The starting design was a 72-residue minibinder of three helices, set against SKP1-like protein 10 from Brassicaceae.

Target sequence: MSTKKIILKSSDGHSFEVEEEAACQCQTIAHMSEDDCTDNGIPLPEVTGKILEMVIEYCNKHHVDAANPCSDEDLKKWDKEFMEKYQSTIFDLIMAANYLNIKSLLDLACQTVADMIKDNTVEHTRKFFNIENDYTHEEEEAVRRENQWGFE

Starting sequence: GLSFEELVKKAIKKAKMVREIFEKELKESEDEERRKKLELAIKILTELIKEFEEKPDSSVSKKLIKAVLKNV

Predicted starting complex, target first:
């Protein structure tokens, strides 16, 4: 069954056809679609084609059809794997999600990066990037002592 | 408690300390896969530091601080 498609144009000139319902999870795109800005595709000057493709992948997965809902546990697992898959570009994803006003993606990506500087900062970072621990105990102790966010 | 400005400074300090640990490990590591992982971690920490230092009042910086403070 055909669904209505819209065209998104990246900052570096790539065009992507996206299902309107998936793209409308993005409030910025939804507003542009309503204002009849789709005649020549919706330009996204702050997002490269590489990053836009990742954003579209996220939006497609999170698009909820009443007939085919994904379980919360499956979606949480997918989100974790999505962050790991694109960890090299996670900050680009943060910037794109912020620009496009995609709250759920922004929250997910920001939380992933924030975990790198929370309690047990070095340990969390090693887990996320799969870095084996190696003889830095004194330095890890210094970071651990600075790890508290309490008020004085 | 700590002001937002003070929280950002603390976040920068923490990120720099973690980055220094991984930079030291990178200089000492000969394994290519380990080196790639360390370089990636250093890159992300550098981008985080840059956002906080250059745009502390940005929506991204505010979101990151809120995520750091989220109680677990």
């Amino acid at each position: 069954m055909s669904t209505k498609k819209i065209i998104l144009k990246s900052s570096d000139g790539h065009s992507f056809e996206v299902e309107e319902e998936a793209a409308c999870q993005c409030q910025t795109i939804a507003h542009m679609s309503e204002d009849d800005c789709t005649d020549n595709g919706i330009p996204l000057p702050e997002v490269t084609g590489k990053i836009l493709e990742m954003v579209i992948e996220y939006c497609n997965k999170h698009h909820v059809d009443a007939a085919n809902p994904c379980s919360d546990e499956d979606l949480k697992k997918w989100d974790k794997e999505f962050m790991e898959k694109y960890q090299s570009t996670i900050f680009d994803l943060i910037m794109a999600a912020n620009y496009l006003n995609i709250k759920s993606l922004l929250d997910l990506a920001c939380q992933t990066v924030a975990d790198m500087i929370k309690d047990n900062t070095v340990e969390h970072t090693r887990k996320f990037f799969n870095i084996e621990n190696d003889y830095t105990h004194e330095e890890e102790e210094a970071v651990r002592r600075e790890n508290q966010w309490g008020f004085e | 408690g700590l002001s937002f400005e003070e929280l950002v400074k603390k976040a920068i300090k923490k990120a720099k300390m973690v980055r220094e640990i991984f930079e030291k490990e990178l200089k000492e590591s000969e394994d290519e896969e380990r080196r790639k992982k360390l370089e990636l971690a250093i890159k992300i920490l550098t981008e985080l530091i840059k956002e906080f230092e250059e745009k502390p009042d940005s929506s991204v910086s505010k979101k990151l601080i809120k995520a750091v403070l989220k109680n677990v």

All three helices met the target. Binder helix 1 ran along target T121, V122, T125 and R126 and reached W149. Helix 2 laid nonpolar side chains against target F91, I117, F129 and I131, while helix 3 covered target I94, N98, C110 and A114. Salt bridges joined binder E25, R34 and K63 to target R126, D134 and D107, respectively, among other polar contacts.

All structures and binding outcomes here were computed, and none was measured. Each candidate was built from and compared with the parent, the best design up to that point.

## Candidate 1: V18A

In the model, V18A in helix 1 appeared to leave the binder better at binding the target. Alanine kept valine's contacts with target T121 and V122, suggesting that a methyl group was enough for this spot. Elsewhere, binder F52 gained target I117, while binder L45 lost target M116 and helix 3 lost backbone hydrogen bonds to target Q111 and K118. The smaller residue may have let the helices settle more comfortably. This candidate became the parent.

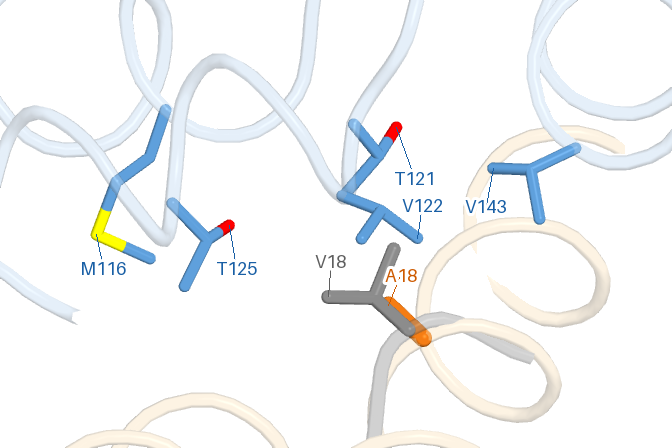
V18A near target T121, V122 and T125, with the old side chain in gray, the new one in orange and target residues in blue. Here and below, any dashes link polar atoms that lie close in one sampled model; the text goes by what most predictions agree on, which may be fewer bonds.

## Candidate 2: K14V

Predicted binding was severely impaired by K14V in helix 1. The lysine had lain against target N147 and W149 and hydrogen-bonded to the N147 backbone. Valine, short and unable to donate a side-chain hydrogen bond, only grazed target I117. The binder slid, with its A18 and F22 leaving target V122.

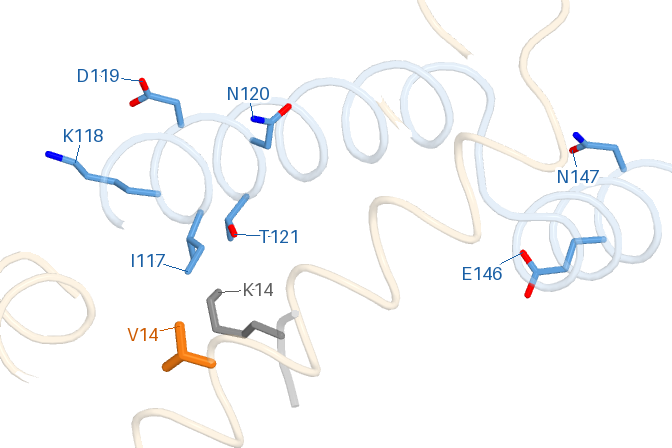
K14V with target I117, E146 and N147.

## Candidate 3: E25Y, F52E, N71D

The E25Y, F52E, N71D mutant looked like a step backward in the prediction. The binder docked differently. In helix 1, Y25 traded a salt bridge to target R126 for contacts with target K103, L106 and D107. In helix 2, position 52 moved from target I117 to F129, and in helix 3, D71 lost the asparagine's hydrogen bonds to target Q111 and D115. Repulsion from D115 was plausible, but no replacement could be blamed individually.

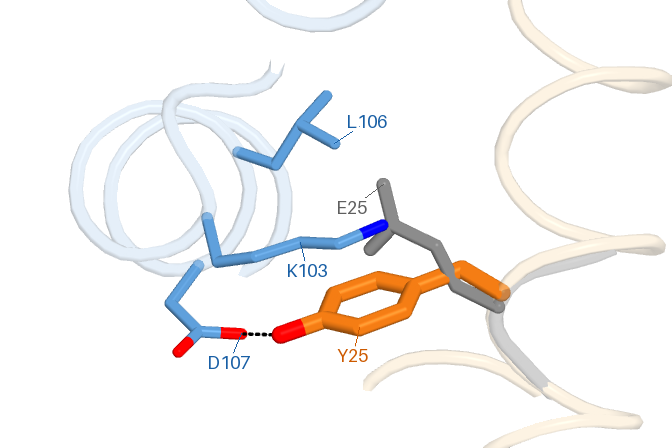
E25Y with target K103, L106 and D107, the old binder laid onto the new pose.

## Candidate 4: K10L, K37P, E47F

The combination of K10L, K37P and E47F was a heavy loser for predicted binding. No reliable placement emerged. In the parent, binder K10 in helix 1 had touched target W149; in helix 2, K37 had met target N130 and I131, and E47 target F91. Proline could have disrupted helix 2, although its effect was not isolated.

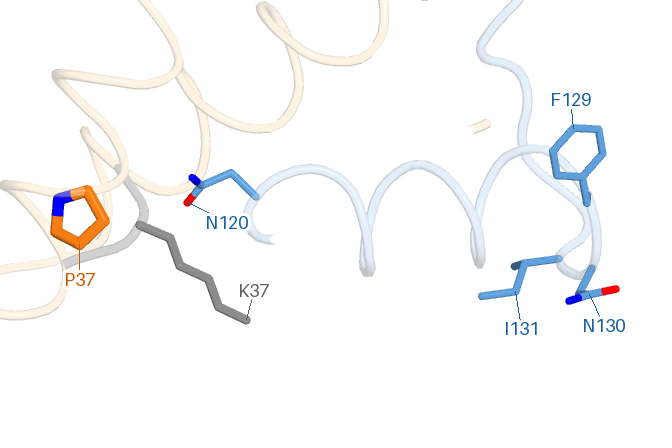
K37P with target F129, N130 and I131.

## Candidate 5: F22E, E25R, A67S

In the model, F22E, E25R and A67S together left binding about where it was. In helix 1, F22 had covered target V122, T125 and R126, and E25 had paired with R126. After the binder shifted, both new residues hydrogen-bonded to target N120, and R25 formed a salt bridge with target E123. In helix 3, position 67 moved from target Q111 to C110. The new polar contacts may have offset the lost ones, but the parent was kept.

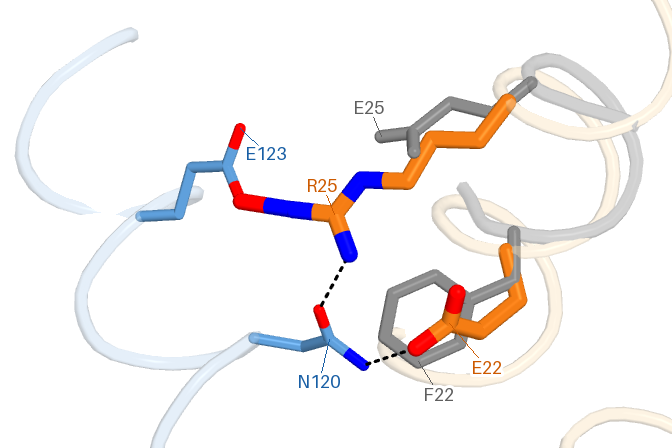
E25R and F22E with target N120 and E123, the old binder laid onto the new pose.

## Candidate 6: I21Q, R34Y, V72A

Predicted binding was roughly preserved under I21Q, R34Y and V72A. The binder moved somewhat, and position 21 in helix 1 exchanged target Y135 and V143 for N120. In helix 2, Y34 gave up arginine's salt bridge to target D134 and hydrogen bond to the E132 backbone, resting instead on target T125, R126 and I131. This also removed a positive charge near R126, perhaps balancing the losses. The binder's terminal residue 72 had no lasting contact in either form. The parent stayed.

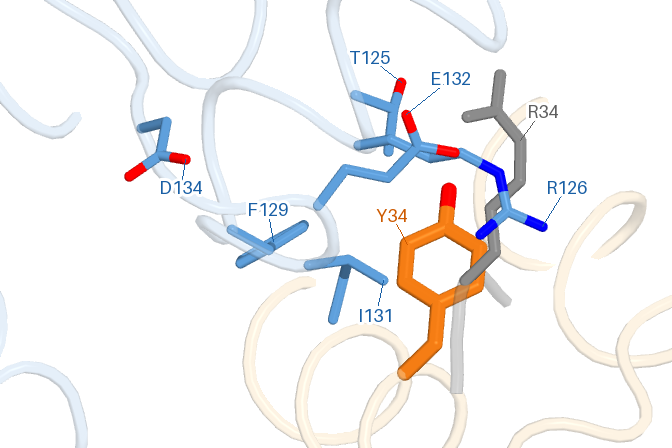
R34Y with target T125, R126, I131 and D134.

## Candidate 7: A67M

The A67M mutant looked like a big step backward in the prediction. Alanine in helix 3 had sat against target Q111. Methionine ended up skimming target Q87 and S88 in another docking arrangement, suggesting that the original site lacked room for a long side chain.

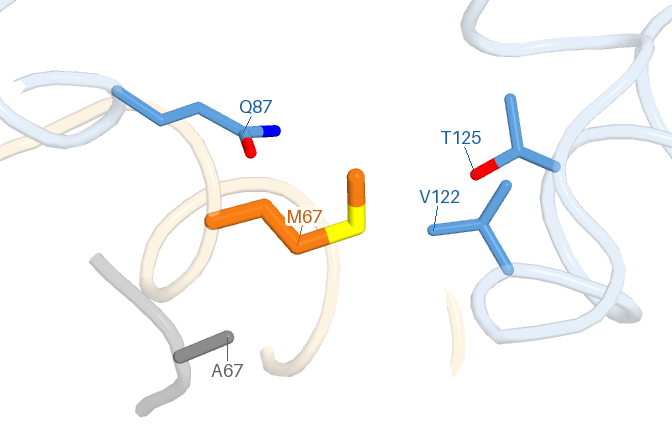
A67M with target Q87, V122 and T125, the old binder laid onto the new pose.

## Candidate 8: L38I, L45K, A67I

Together, L38I, L45K and A67I counted as a major loss for predicted binding. The binder was repositioned. In helix 2, residue 38 lost target I131, and residue 45 went from brushing target M116 and T125 to brushing I117. In helix 3, residue 67 moved from target Q111 to C110 and A114. Bulk at 67 may again have mattered, as might the new charge beside a nonpolar surface or the altered branching at 38.

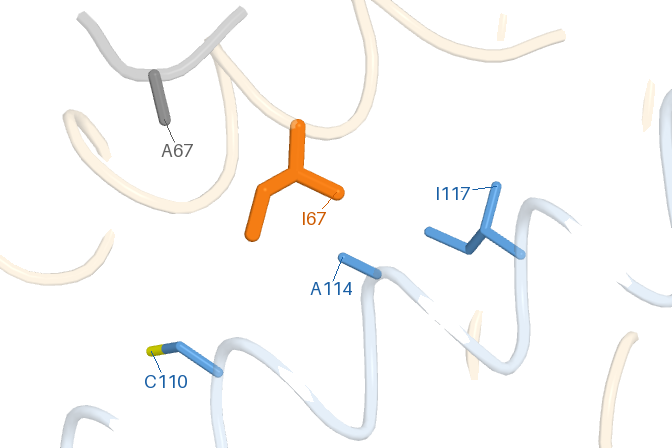
A67I with target C110, A114 and I117, the old binder laid onto the new pose.

## Candidate 9: A18G, F22Y, K37Q

In the model, A18G, F22Y and K37Q made the binder no better or worse at binding. It adopted another orientation, in which helix 1 residues G18 and Y22 left the patch around target V122 and hydrogen-bonded to target N120. Y22 also bonded to the target M116 backbone. Q37 in helix 2 lost lysine's hold on target N130 and I131. The new hydrogen bonds may have compensated, and the parent was retained.

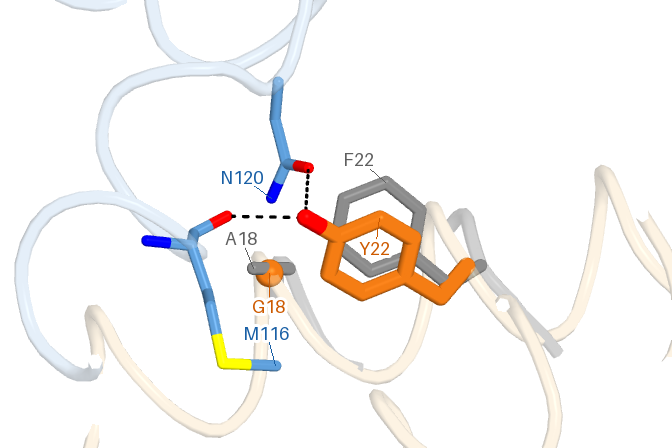
F22Y and A18G with target M116 and N120, the old binder laid onto the new pose.

## Candidate 10: L48D

Predicted binding was badly impaired by L48D in helix 2. Leucine had nestled against target F91 and I117, whereas the aspartate variant could not be placed with confidence. Burying a carboxylate among these nonpolar side chains would probably have cost its hydration with no charged partner in return.

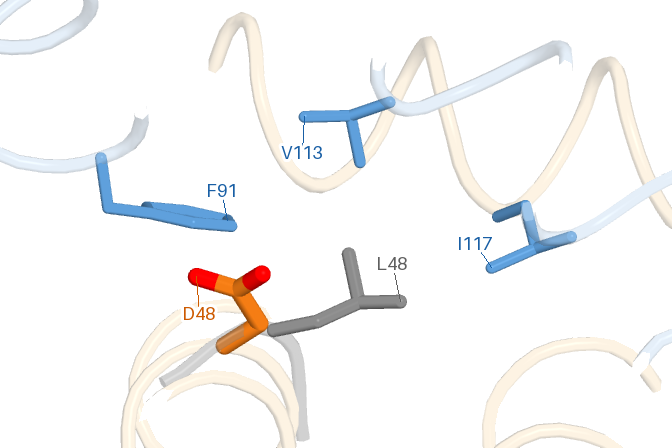
L48D with target F91, V113 and I117, the variant laid onto the earlier design's pose.

## Candidate 11: A18H

The A18H mutant looked like a step backward in the model. Alanine in helix 1 had touched target T121 and V122. Histidine kept V122, reached target I117 and hydrogen-bonded to target T125, while binder F52 lost I117. The added hydrogen bond brought no net benefit. Along with the valine result, this suggested that the site preferred a small residue.

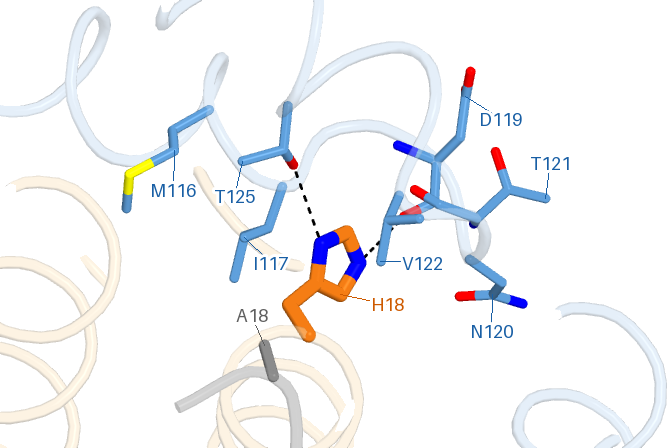
A18H with target I117, T121, V122 and T125.

## Candidate 12: E25L, E47S, L64Q

The set E25L, E47S and L64Q lost heavily on predicted binding. The binder docked another way. Position 25 in helix 1 swapped its salt bridge to target R126 for contact with target L106, and S47 in helix 2 lost target F91. Position 64 in helix 3 left target C110 and V113 for F129. A polar amide seemed ill suited to leucine's nonpolar site, but all three helices had changed at once.

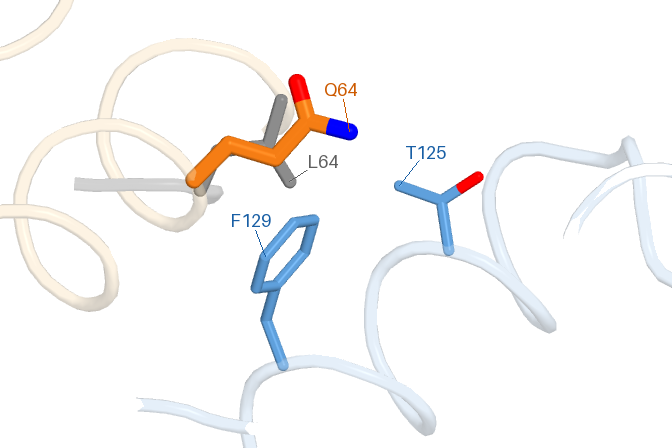
L64Q with target T125 and F129, the old binder laid onto the new pose.

## Candidate 13: L38M

In the model, L38M in helix 2 left the binder much worse at binding. Leucine had leaned on target I131, and with methionine no dependable complex was predicted. That contact alone did not explain so large an effect from a conservative replacement. Leucine's particular shape may have mattered, which would also fit the candidate carrying L38I.

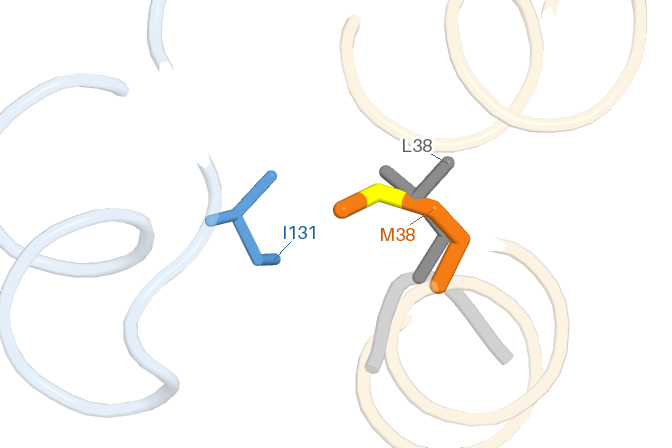
L38M with target I131, the variant laid onto the earlier design's pose.

## Candidate 14: E25D

Predicted binding fell sharply under E25D in helix 1. Glutamate had paired with target R126 despite lying near the like-charged target D134. Aspartate kept the charge but held no consistent contact, and the binder slipped, pulling its A18 and F22 off target V122. A side chain one carbon shorter was probably unable to maintain the salt bridge.

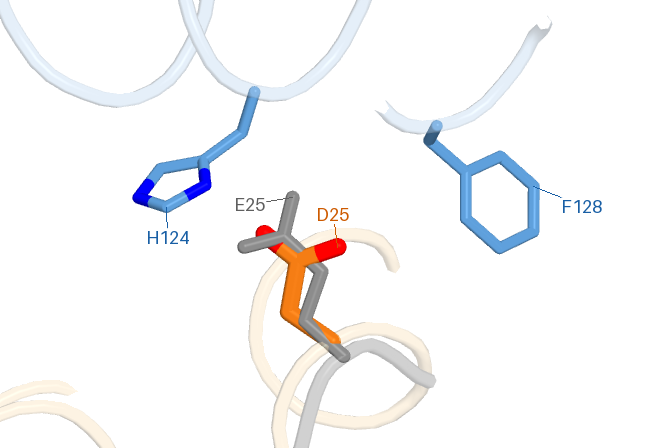
E25D with target H124 and F128, the old binder laid onto the new pose.

## Candidate 15: E25R

The E25R mutant looked like a setback in the prediction, though a milder one than E25D. Arginine paired with target E123 in place of R126, and the binder again slid off target V122 and Y135. The substitute salt bridge may have partly made up for the old one. E25R had been tolerated alongside F22E and A67S, so its cost seemed to depend on the accompanying replacements.

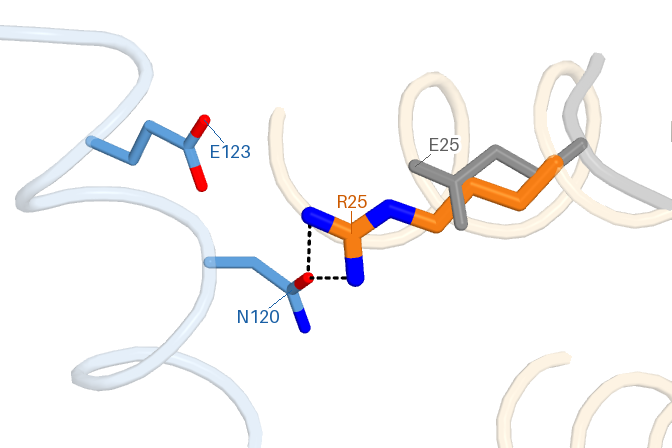
E25R with target N120 and E123, the old binder laid onto the new pose.

## Candidate 16: V8L, L40T, V68I

The combination of V8L, L40T and V68I was a winner for predicted binding. Position 8 in helix 1 had no persistent target contact before or after. T40 in helix 2 kept target S88 and F129 but released Q87, and I68 in helix 3 kept target A114 and I117 but released W149. Binder I21 gained target V122 and binder L64 gained target F91, while binder I44 lost target M116 and F52 lost I117. Subtle repacking may have helped, but the contacts did not single out a cause. All three replacements were carried into the new parent.

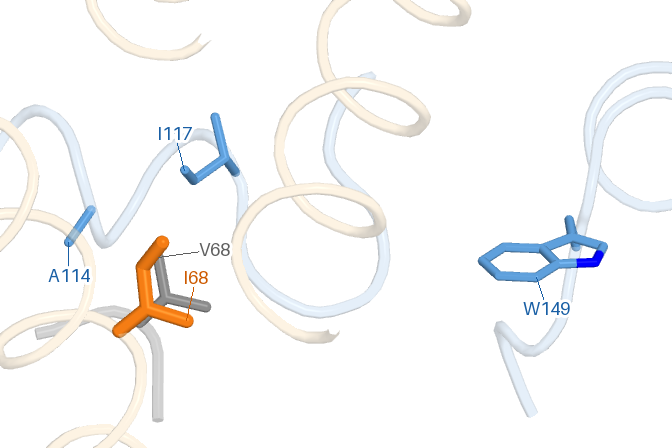
V68I with target A114, I117 and W149.

## Candidate 17: S59L

In the model, S59L in helix 3 made binding far worse. Serine had hydrogen-bonded to target N98. Leucine, bulkier and lacking a hydroxyl, only brushed target Y135 in a rearranged complex. Either crowding or the missing hydrogen bond could have been responsible.

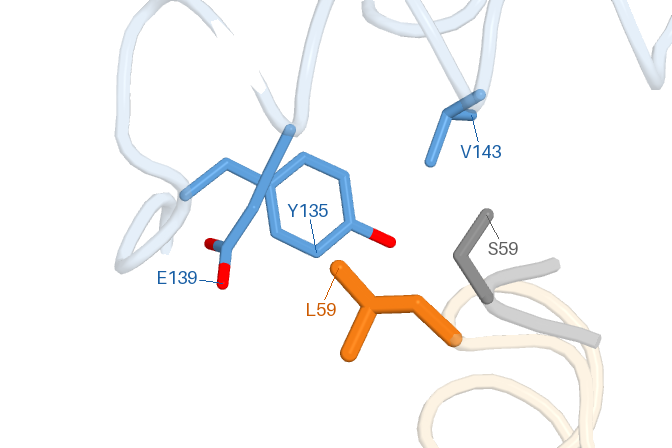
S59L with target Y135, E139 and V143, the old binder laid onto the new pose.

## Candidate 18: L48V

Predicted binding was greatly impaired by L48V in helix 2. Leucine had reached target F91, V113 and I117, but valine made only glancing contact with F91 and V113, and the binder reoriented. Taken with L48D, this suggested that the position needed leucine's reach as well as its nonpolar character.

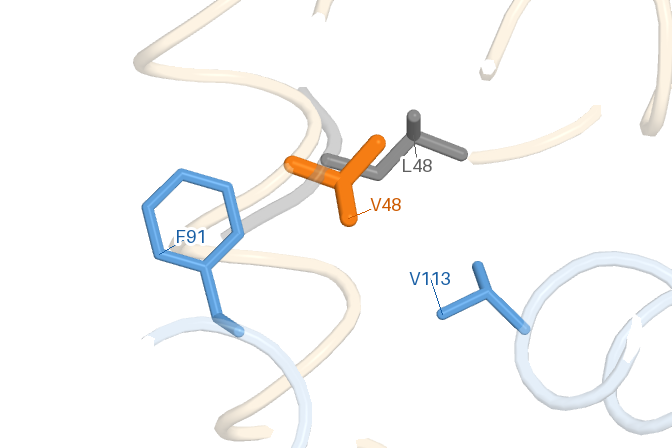
L48V with target F91 and V113, the old binder laid onto the new pose.

## The resulting design and the target's preferences

The best design was candidate 16, carrying V8L, V18A, L40T and V68I. Its interface was modelled with confidence, and its predicted binding was far better than that of the starting design.

Final sequence: GLSFEELLKKAIKKAKMAREIFEKELKESEDEERRKKLETAIKILTELIKEFEEKPDSSVSKKLIKAILKNV

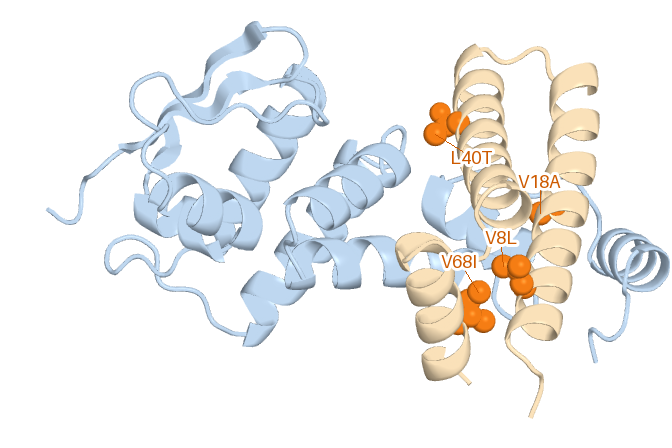
The whole final complex, with the target in pale blue, the binder in pale orange and side chains that differ from the start as orange spheres.

The predictions favored well-fitted nonpolar side chains along helix 2, particularly binder L48 against target F91, V113 and I117, and L38 against target I131. Binder I44, V60, L64 and I68 extended this surface, though none was tested alone. Close approaches favored small residues: alanine at binder 18 beside target T121 and V122, and at 67 beside target Q111.

Among polar positions, the predictions favored binder E25 reaching target R126, S59 bonding to target N98, and lysine over valine at 14, although K14 was not a steady contact in the final complex. Binder 21, 22, 34 and 37 accepted some replacements in combination, but with the binder moving and no gain.

The models argued against charge or a shorter side chain at binder 48, bulk at 18, 59 or 67, and a shortened acid at 25. Even chemically conservative replacements such as L38M, E25D and L48V carried large predicted costs, so length and shape appeared to matter as much as chemical class.